Student: A tyrosine on a strand of the target lies against the binder's second helix, and I'd like to understand the site around it. The target is a MarR family EPS-associated transcriptional regulator from Burkholderiales.

Target sequence: MNDHPAHPAPADTEASPAAQLELLRLLEQHPEYSQRQLAVALGLSLGKTHYLLKAVLGKGWVKAKNFRRSDHKLGYLYVLTPQGVRQRLQLTQAFLLRKEREYEMLKSQIVSLREELAAQTKAQA

The 85-residue starting minibinder: MSEEELIEILIELYKKKVRVLGLIKKNYVDDLEKIISDYKTNKDVTDAEFKQQLNNANEDFIVNYDLQKVIYELEVQEATDAYLA

Co-folded model of the target and the binder:
Amino acid sequence: MNDHPAHPAPADTEASPAAQLELLRLLEQHPEYSQRQLAVALGLSLGKTHYLLKAVLGKGWVKAKNFRRSDHKLGYLYVLTPQGVRQRLQLTQAFLLRKEREYEMLKSQIVSLREELAAQTKAQA
Amino acid sequence: MSEEELIEILIELYKKKVRVLGLIKKNYVDDLEKIISDYKTNKDVTDAEFKQQLNNANEDFIVNYDLQKVIYELEVQEATDAYLA
Repeated sequence: MNDHPAHPAPADTEASPAAQLELLRLLEQHPEYSQRQLAVALGLSLGKTHYLLKAVLGKGWVKAKNFRRSDHKLGYLYVLTPQGVRQRLQLTQAFLLRKEREYEMLKSQIVSLREELAAQTKAQA
Repeated sequence: MSEEELIEILIELYKKKVRVLGLIKKNYVDDLEKIISDYKTNKDVTDAEFKQQLNNANEDFIVNYDLQKVIYELEVQEATDAYLA
């Protein structure tokens, strides 16, 4: 049977580690955010945010509960499960390791350029 | 839990889904009525702003409706898993 009509795959197909981390952190800080509020905070489209939210719900990292707001409108409250908390910590650790590697590479490049400049300045003096 | 308890849980989950989807539809209609009323009564609302507000309301409805269906499916799975454990 045919799949859904083709549409642009979300960037970071499979809910990228960076997008997953940011969503999990947002839901810990703002368990009451609407999908539109999440989209704004993530800097993503509503549709991409919806896809990401469904993914973390389907993985069992987050649970959602319906509630009635004081204005009688429907809202959702999100909570990370123990599995979701573990996943956020693992994603945080992976992010930090990647950033440490990038920092060391940049630091090494800066040292090399400064040494090159110093050598050129001395040769000209 | 017993099989009878599972059946009662599944019935209540289905009733909840129907009720919440009804509320999502009601909120959508209310949003549209407000957007149309504001456009008719507030001369500062441009045609582009009106179209954007309608589009946002439509997009919100689609994702809210689908989200509730996904939540229902997950609730059913959780109850079934607990029974079979």

Tutor: That tyrosine is the target's Y76. The structures are computed, and each effect reflects a model's judgment of the interface, not a measurement. Each step mutates the working design, meaning the best one so far.

Student: Take L23Q+Q68E. The binder's L23, in helix 1, rests on the target's R68, while Q68, in helix 2, hydrogen-bonds to the target's N66 and Y76. I claim the variant is predicted to bind better. Do you agree?

Tutor: I agree, it is, and it becomes the working design. Q23 lies against the target's L74, and E68 bonds to Y76 but no longer to N66. A carboxylate may be a stronger partner for the tyrosine hydroxyl, but the mutations arrive together, so neither can take the credit.

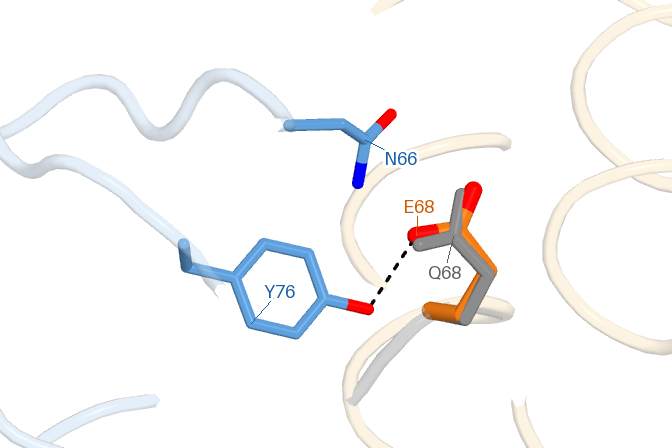
Q68E beside the target's N66 and Y76, with the old side chain gray, the new one orange and target residues blue. The close-ups each come from a single predicted structure, whose polar contacts are dashed; the description keeps to bonds found in a majority of the models.

Student: The binder's L67, in helix 2, nestles against the target's Q35, L53 and Y76. Does L67T improve predicted binding?

Tutor: No, it makes it far worse, and the model cannot place the binder reliably. Threonine is shorter, more polar and less comfortable in a helix, so it probably leaves this largely hydrophobic spot underfilled.

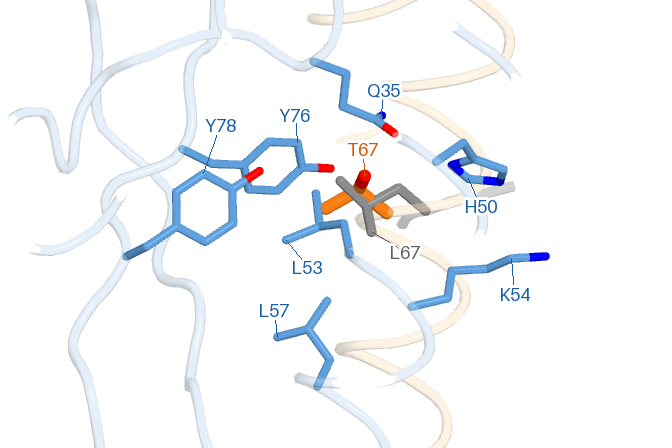
L67T, overlaid on the earlier pose, among target residues including Q35, L53 and Y76.

Student: Further along helix 2, the binder's own L74 covers the target's L57 and G58. How does L74M fare against the working design?

Tutor: It fares worse in the prediction. M74 reaches L57 but not G58. Elsewhere, E68 regains the bond to the target's N66, and Q23 leaves the target's L74. Branched leucine may cover this patch better than a slender, flexible methionine.

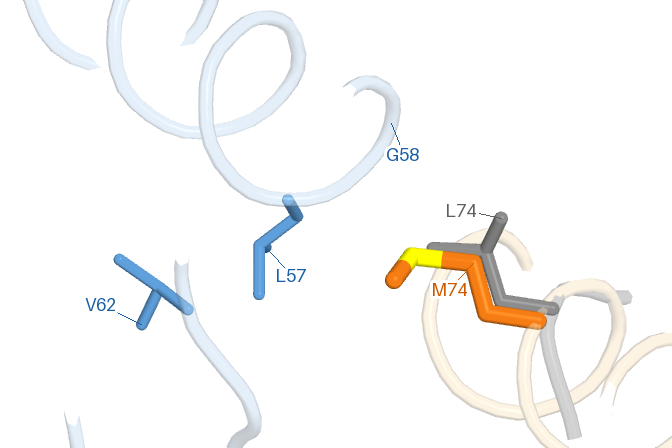
L74M with the target's L57, G58 and V62.

Student: In helix 1, the binder's K16 only grazes the target's N66, while L67 sits against Q35, L53 and Y76. True or false: K16L+L67Y would outperform the working design.

Tutor: False, it is predicted to underperform badly, with no dependable binding arrangement. I suspect the bulky tyrosine, given its central position, though this step cannot separate the mutations.

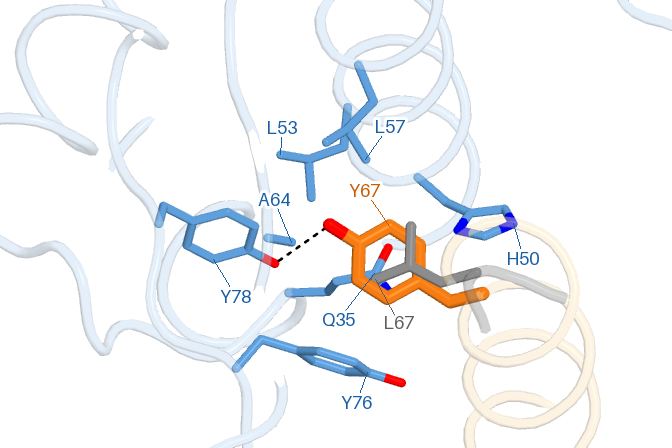
L67Y among target residues including Q35, L53 and Y76.

Student: The binder's E59, in helix 2, forms a salt bridge with the target's R36. Should I prioritize E59P?

Tutor: No, predicted binding falls. P59 just brushes the target's R36 and L46. The backbone hydrogen bond between the binder's N56 and R36 goes too, as does Q23's contact with the target's L74. Losing the charge probably hurts, and proline may also distort the helix.

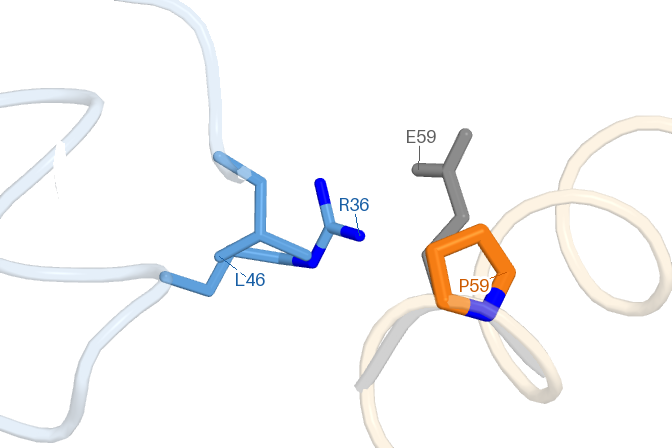
E59P with the target's R36 and L46.

Student: Its neighbor D60 also pairs with the target's R36. Any binding benefit from D60N?

Tutor: None, it is a severe predicted liability, and the binder's placement becomes uncertain. Asparagine is nearly the same size as aspartate but uncharged, which suggests that the negative charge is what matters beside this arginine.

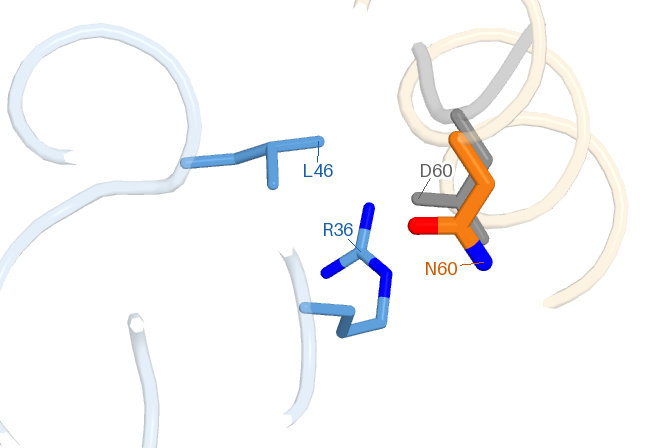
D60N, overlaid on the earlier pose, with the target's R36 and L46.

Student: Now L67Y alone, replacing the leucine that meets the target's Q35, L53 and Y76. My claim is that it beats the working design. Agree or disagree?

Tutor: Disagree; it is predicted to bind far worse, again without a trustworthy pose. The tyrosine therefore does the damage even without K16L. Its rigid ring and hydroxyl probably fit poorly in a space that suits leucine.

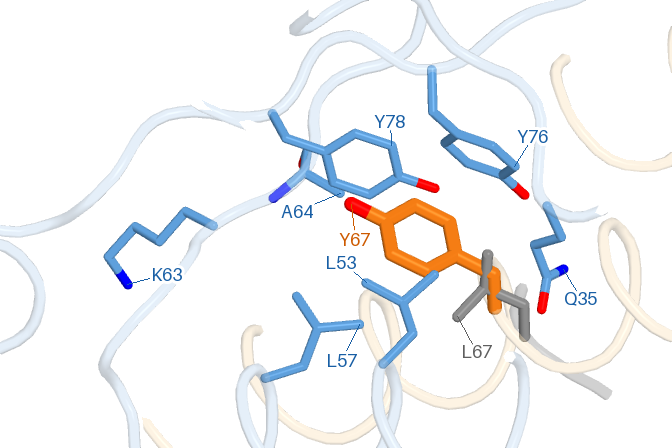
L67Y, overlaid on the earlier pose, near target residues including L53, Y76 and Y78.

Student: L67H+E78Q changes that same leucine, along with the helix 2 glutamate that forms a salt bridge to the target's K63. Does it improve binding?

Tutor: No, the prediction is far worse, and no convincing complex emerges. Histidine puts a polar ring in a greasy spot, and glutamine gives up the charge facing K63. Either or both could be responsible.

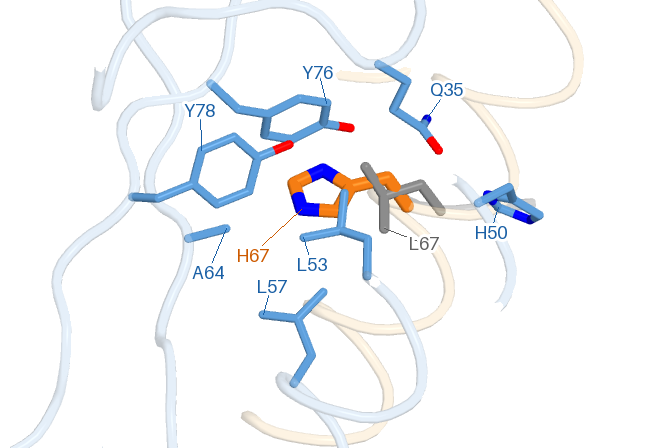
L67H, overlaid on the earlier pose, among target residues including Q35, L53 and Y76.

Student: The binder's Q23 leans on the target's L74. How does Q23M compare with the working design?

Tutor: It is predicted to fare worse. M23 touches the same leucine, so the contacts don't explain the drop.

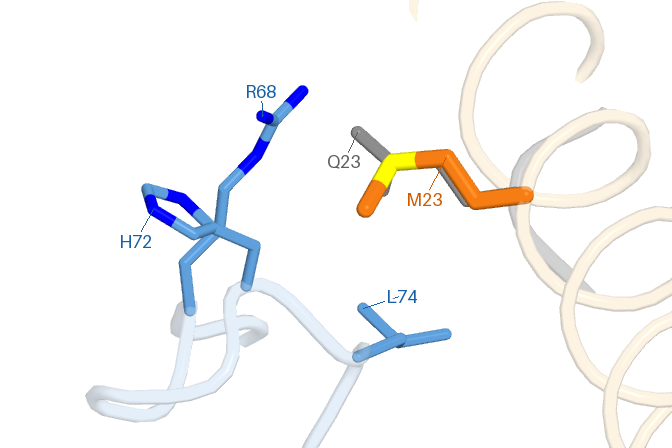
Q23M with the target's R68, H72 and L74.

Student: The binder's I71, in helix 2, lies against the target's A64 and Y76. True or false: I71T would come out ahead.

Tutor: False, it is expected to fall far behind, and the model finds no settled pose. Threonine keeps the branching but is smaller and carries a hydroxyl, so the likely loss is hydrophobic cover for Y76.

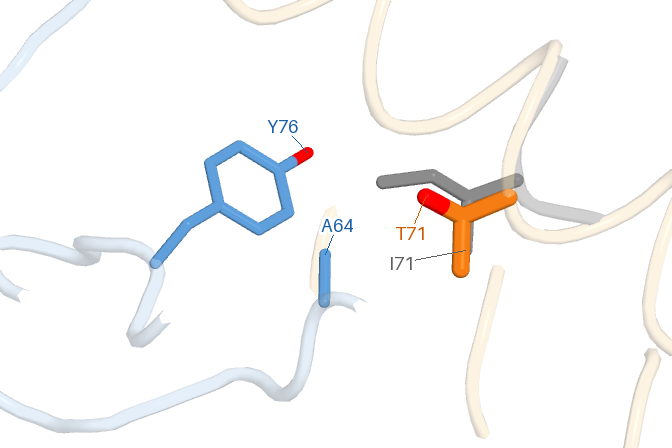
I71T, overlaid on the earlier pose, with the target's A64 and Y76.

Student: Next door, the binder's V70 touches the target's K54. Is V70F worth prioritizing?

Tutor: Yes, predicted binding rises, and V70F joins L23Q+Q68E in the working design. F70 keeps K54 and extends to the target's G58, although I71 loses touch with A64. Glycine has no side chain, so it plausibly leaves room for a ring to lie along the target's helix, beside the lysine's hydrocarbon stem.

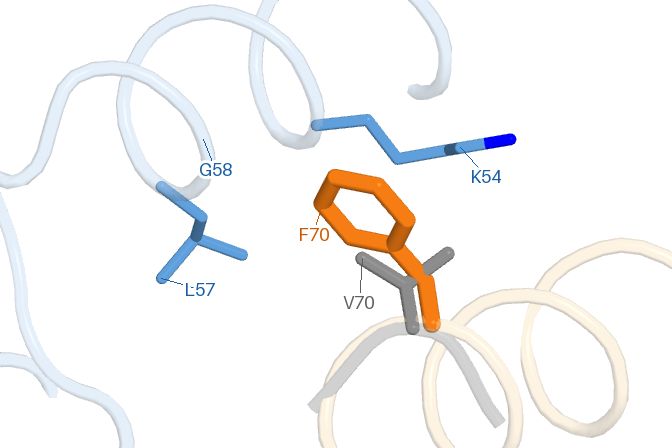
V70F with the target's K54, L57 and G58.

Student: The binder's V63, in helix 2, contacts the target's Q35, L46 and H50, with a backbone hydrogen bond to Q35. Any benefit from V63L?

Tutor: No predicted benefit, and no harm, so V63 stays. Leucine retains L46 and H50 but gives up Q35, hydrogen bond included. The position seems to tolerate a somewhat larger aliphatic side chain.

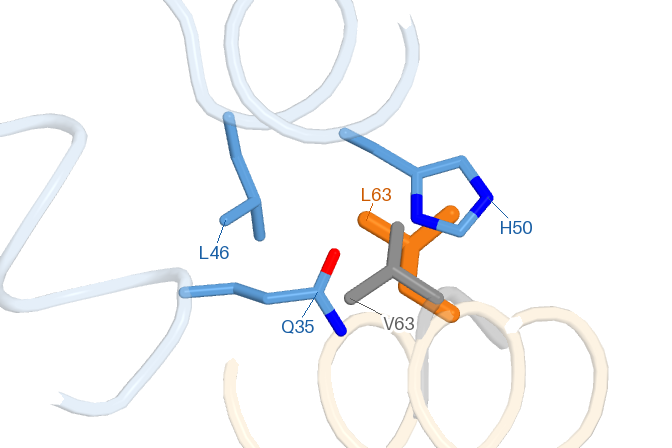
V63L with the target's Q35, L46 and H50.

Student: In helix 1, the binder's D31 makes a salt bridge with the target's K73. I claim D31E binds better in the model. Do you agree?

Tutor: I disagree; it comes out about equal, and D31 is kept. E31 makes the same salt bridge, probably because a flexible lysine can meet an acid of either length.

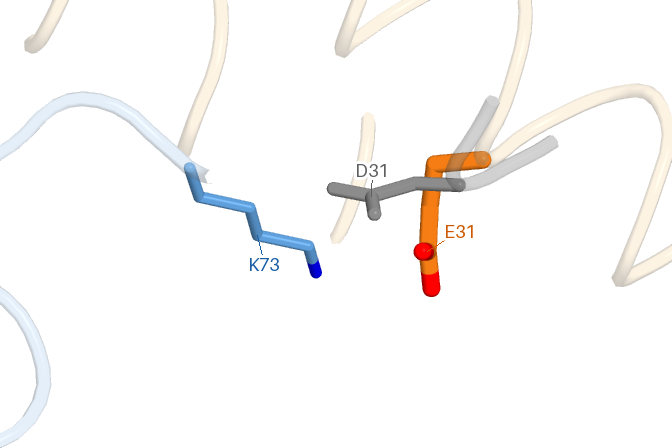
D31E with the target's K73.

Student: Back to the binder's E59 and its salt bridge with the target's R36. Does E59I improve binding?

Tutor: No, it makes predicted binding worse. I59 settles against the target's L46, but the salt bridge is gone. Since proline and isoleucine both lose ground, the missing charge is the simplest shared explanation.

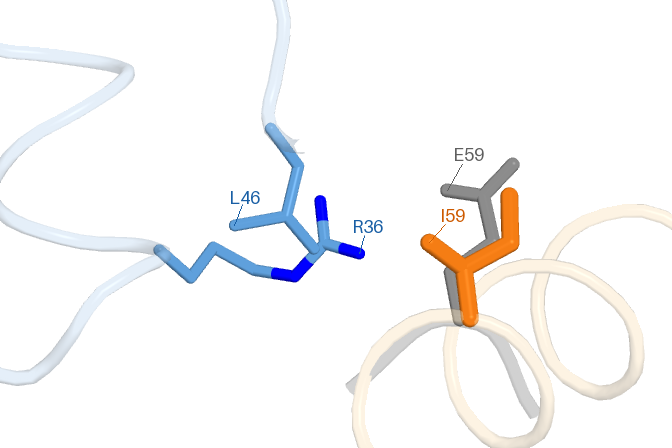
E59I with the target's R36 and L46.

Student: Neither Y28 in the binder's helix 1 nor F50 in helix 2 has a lasting contact with the target. How does Y28R+F50L fare?

Tutor: About equally in the prediction, so it isn't carried forward. The binder's V20 picks up a contact with the target's N66, but both new side chains stay out of the interface, which probably explains the tie.

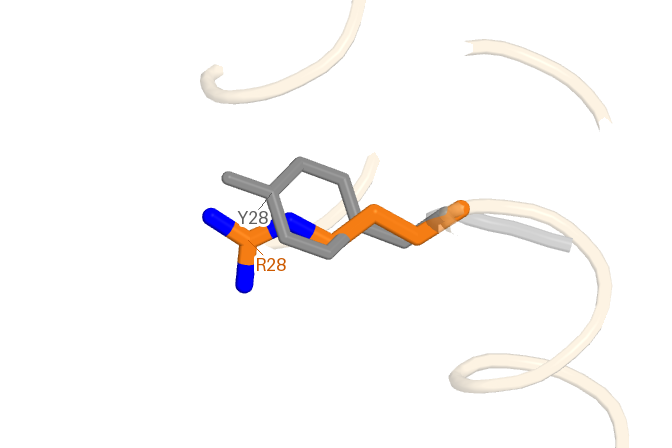
Y28R, with no target residue near enough to be drawn.

Student: In helix 1, E3 makes no consistent target contact, and N27 only skims the target's K73 and L74. True or false: E3L+N27D would outperform the working design.

Tutor: False, they are predicted to tie, and the working design stands. L3 remains out of contact, while D27 rests on K73 and hydrogen-bonds to the backbone of the target's L74. The binder's V20 also touches the target's N66, and E68 bonds to it. These added contacts bring no net gain, perhaps because exposed polar groups are about as well served by water.

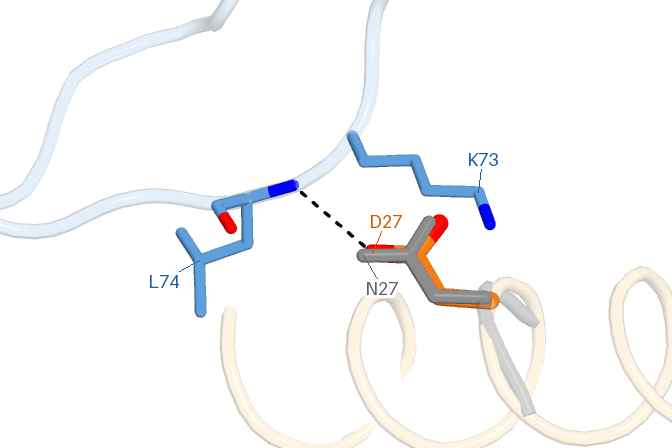
N27D with the target's K73 and L74.

Student: With F70 now in place, L67 still sits against the target's Q35, L53 and Y76. Should I prioritize L67H on its own?

Tutor: No, predicted binding falls steeply. H67 touches the target's L53, Y76 and Y78 and hydrogen-bonds to Y78, and I71 regains A64. But the binder's V63 and N64 lose their hydrogen bonds to Q35. A new polar bond apparently cannot make up for leucine's shape and hydrophobicity, which fits the threonine and tyrosine results.

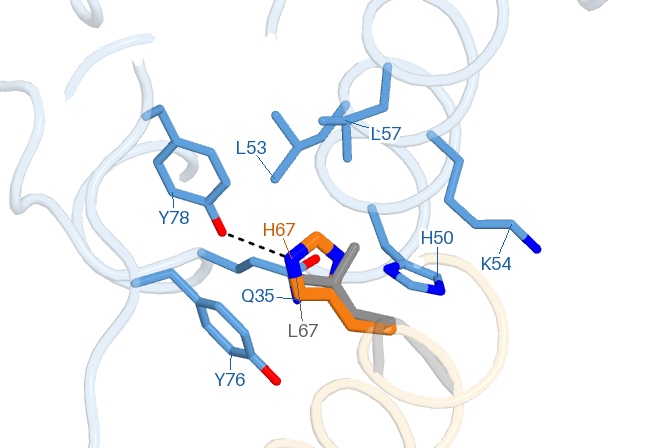
L67H among target residues including Q35, L53, Y76 and Y78.

Student: The binder's F70 lies on the target's K54 and G58, and E78 pairs with the target's K63. Any binding benefit from F70L+E78R?

Tutor: None, it is a large predicted liability. L70 contacts K54 and L57 but leaves G58, and I71 again touches A64. R78 lies against K63, putting positive charge beside positive charge. Repulsion and the loss of the ring may both contribute, but their shares are unknown.

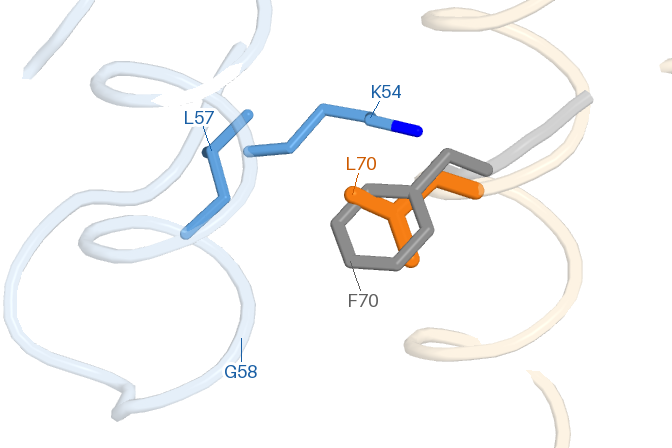
F70L with the target's K54, L57 and G58.

Student: Which design is best overall?

Tutor: The one carrying L23Q+Q68E+V70F. It is predicted to bind far better than the start, with a confidently modelled interface.

Its sequence: MSEEELIEILIELYKKKVRVLGQIKKNYVDDLEKIISDYKTNKDVTDAEFKQQLNNANEDFIVNYDLEKFIYELEVQEATDAYLA

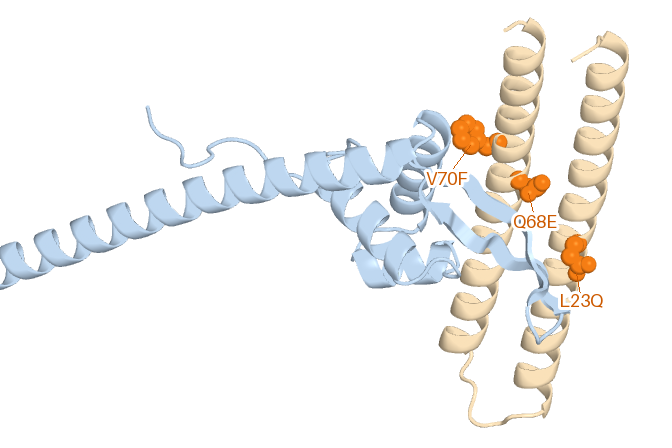
The whole final complex, with the target pale blue, the binder pale orange and the side chains that differ from the start as orange spheres.

Student: So what does this target want from a binder?

Tutor: The predictions favor a helix with a hydrophobic face and acids toward either end. At the center, they favor the binder's L67 against the target's Q35, L53 and Y76, with I71 also on Y76. Beside these, the aromatic F70 and branched L74 cover the target's helix from K54 to G58. Binder position 63 accepts valine or leucine.

Around that core, they favor the binder's E59 and especially D60 facing the target's R36, while either acid serves at binder position 31 opposite K73. E78 pairs with the target's K63, though it is never changed alone, and Q23 and E68 earn their place only as a pair. The binder's N64 bonds to Q35, and D66 to H50 and K54, but neither is varied.

The changes to avoid, on these predictions, are threonine or rings at binder position 67, threonine at 71, methionine at 23 or 74, and any loss of the negative charge facing the target's R36.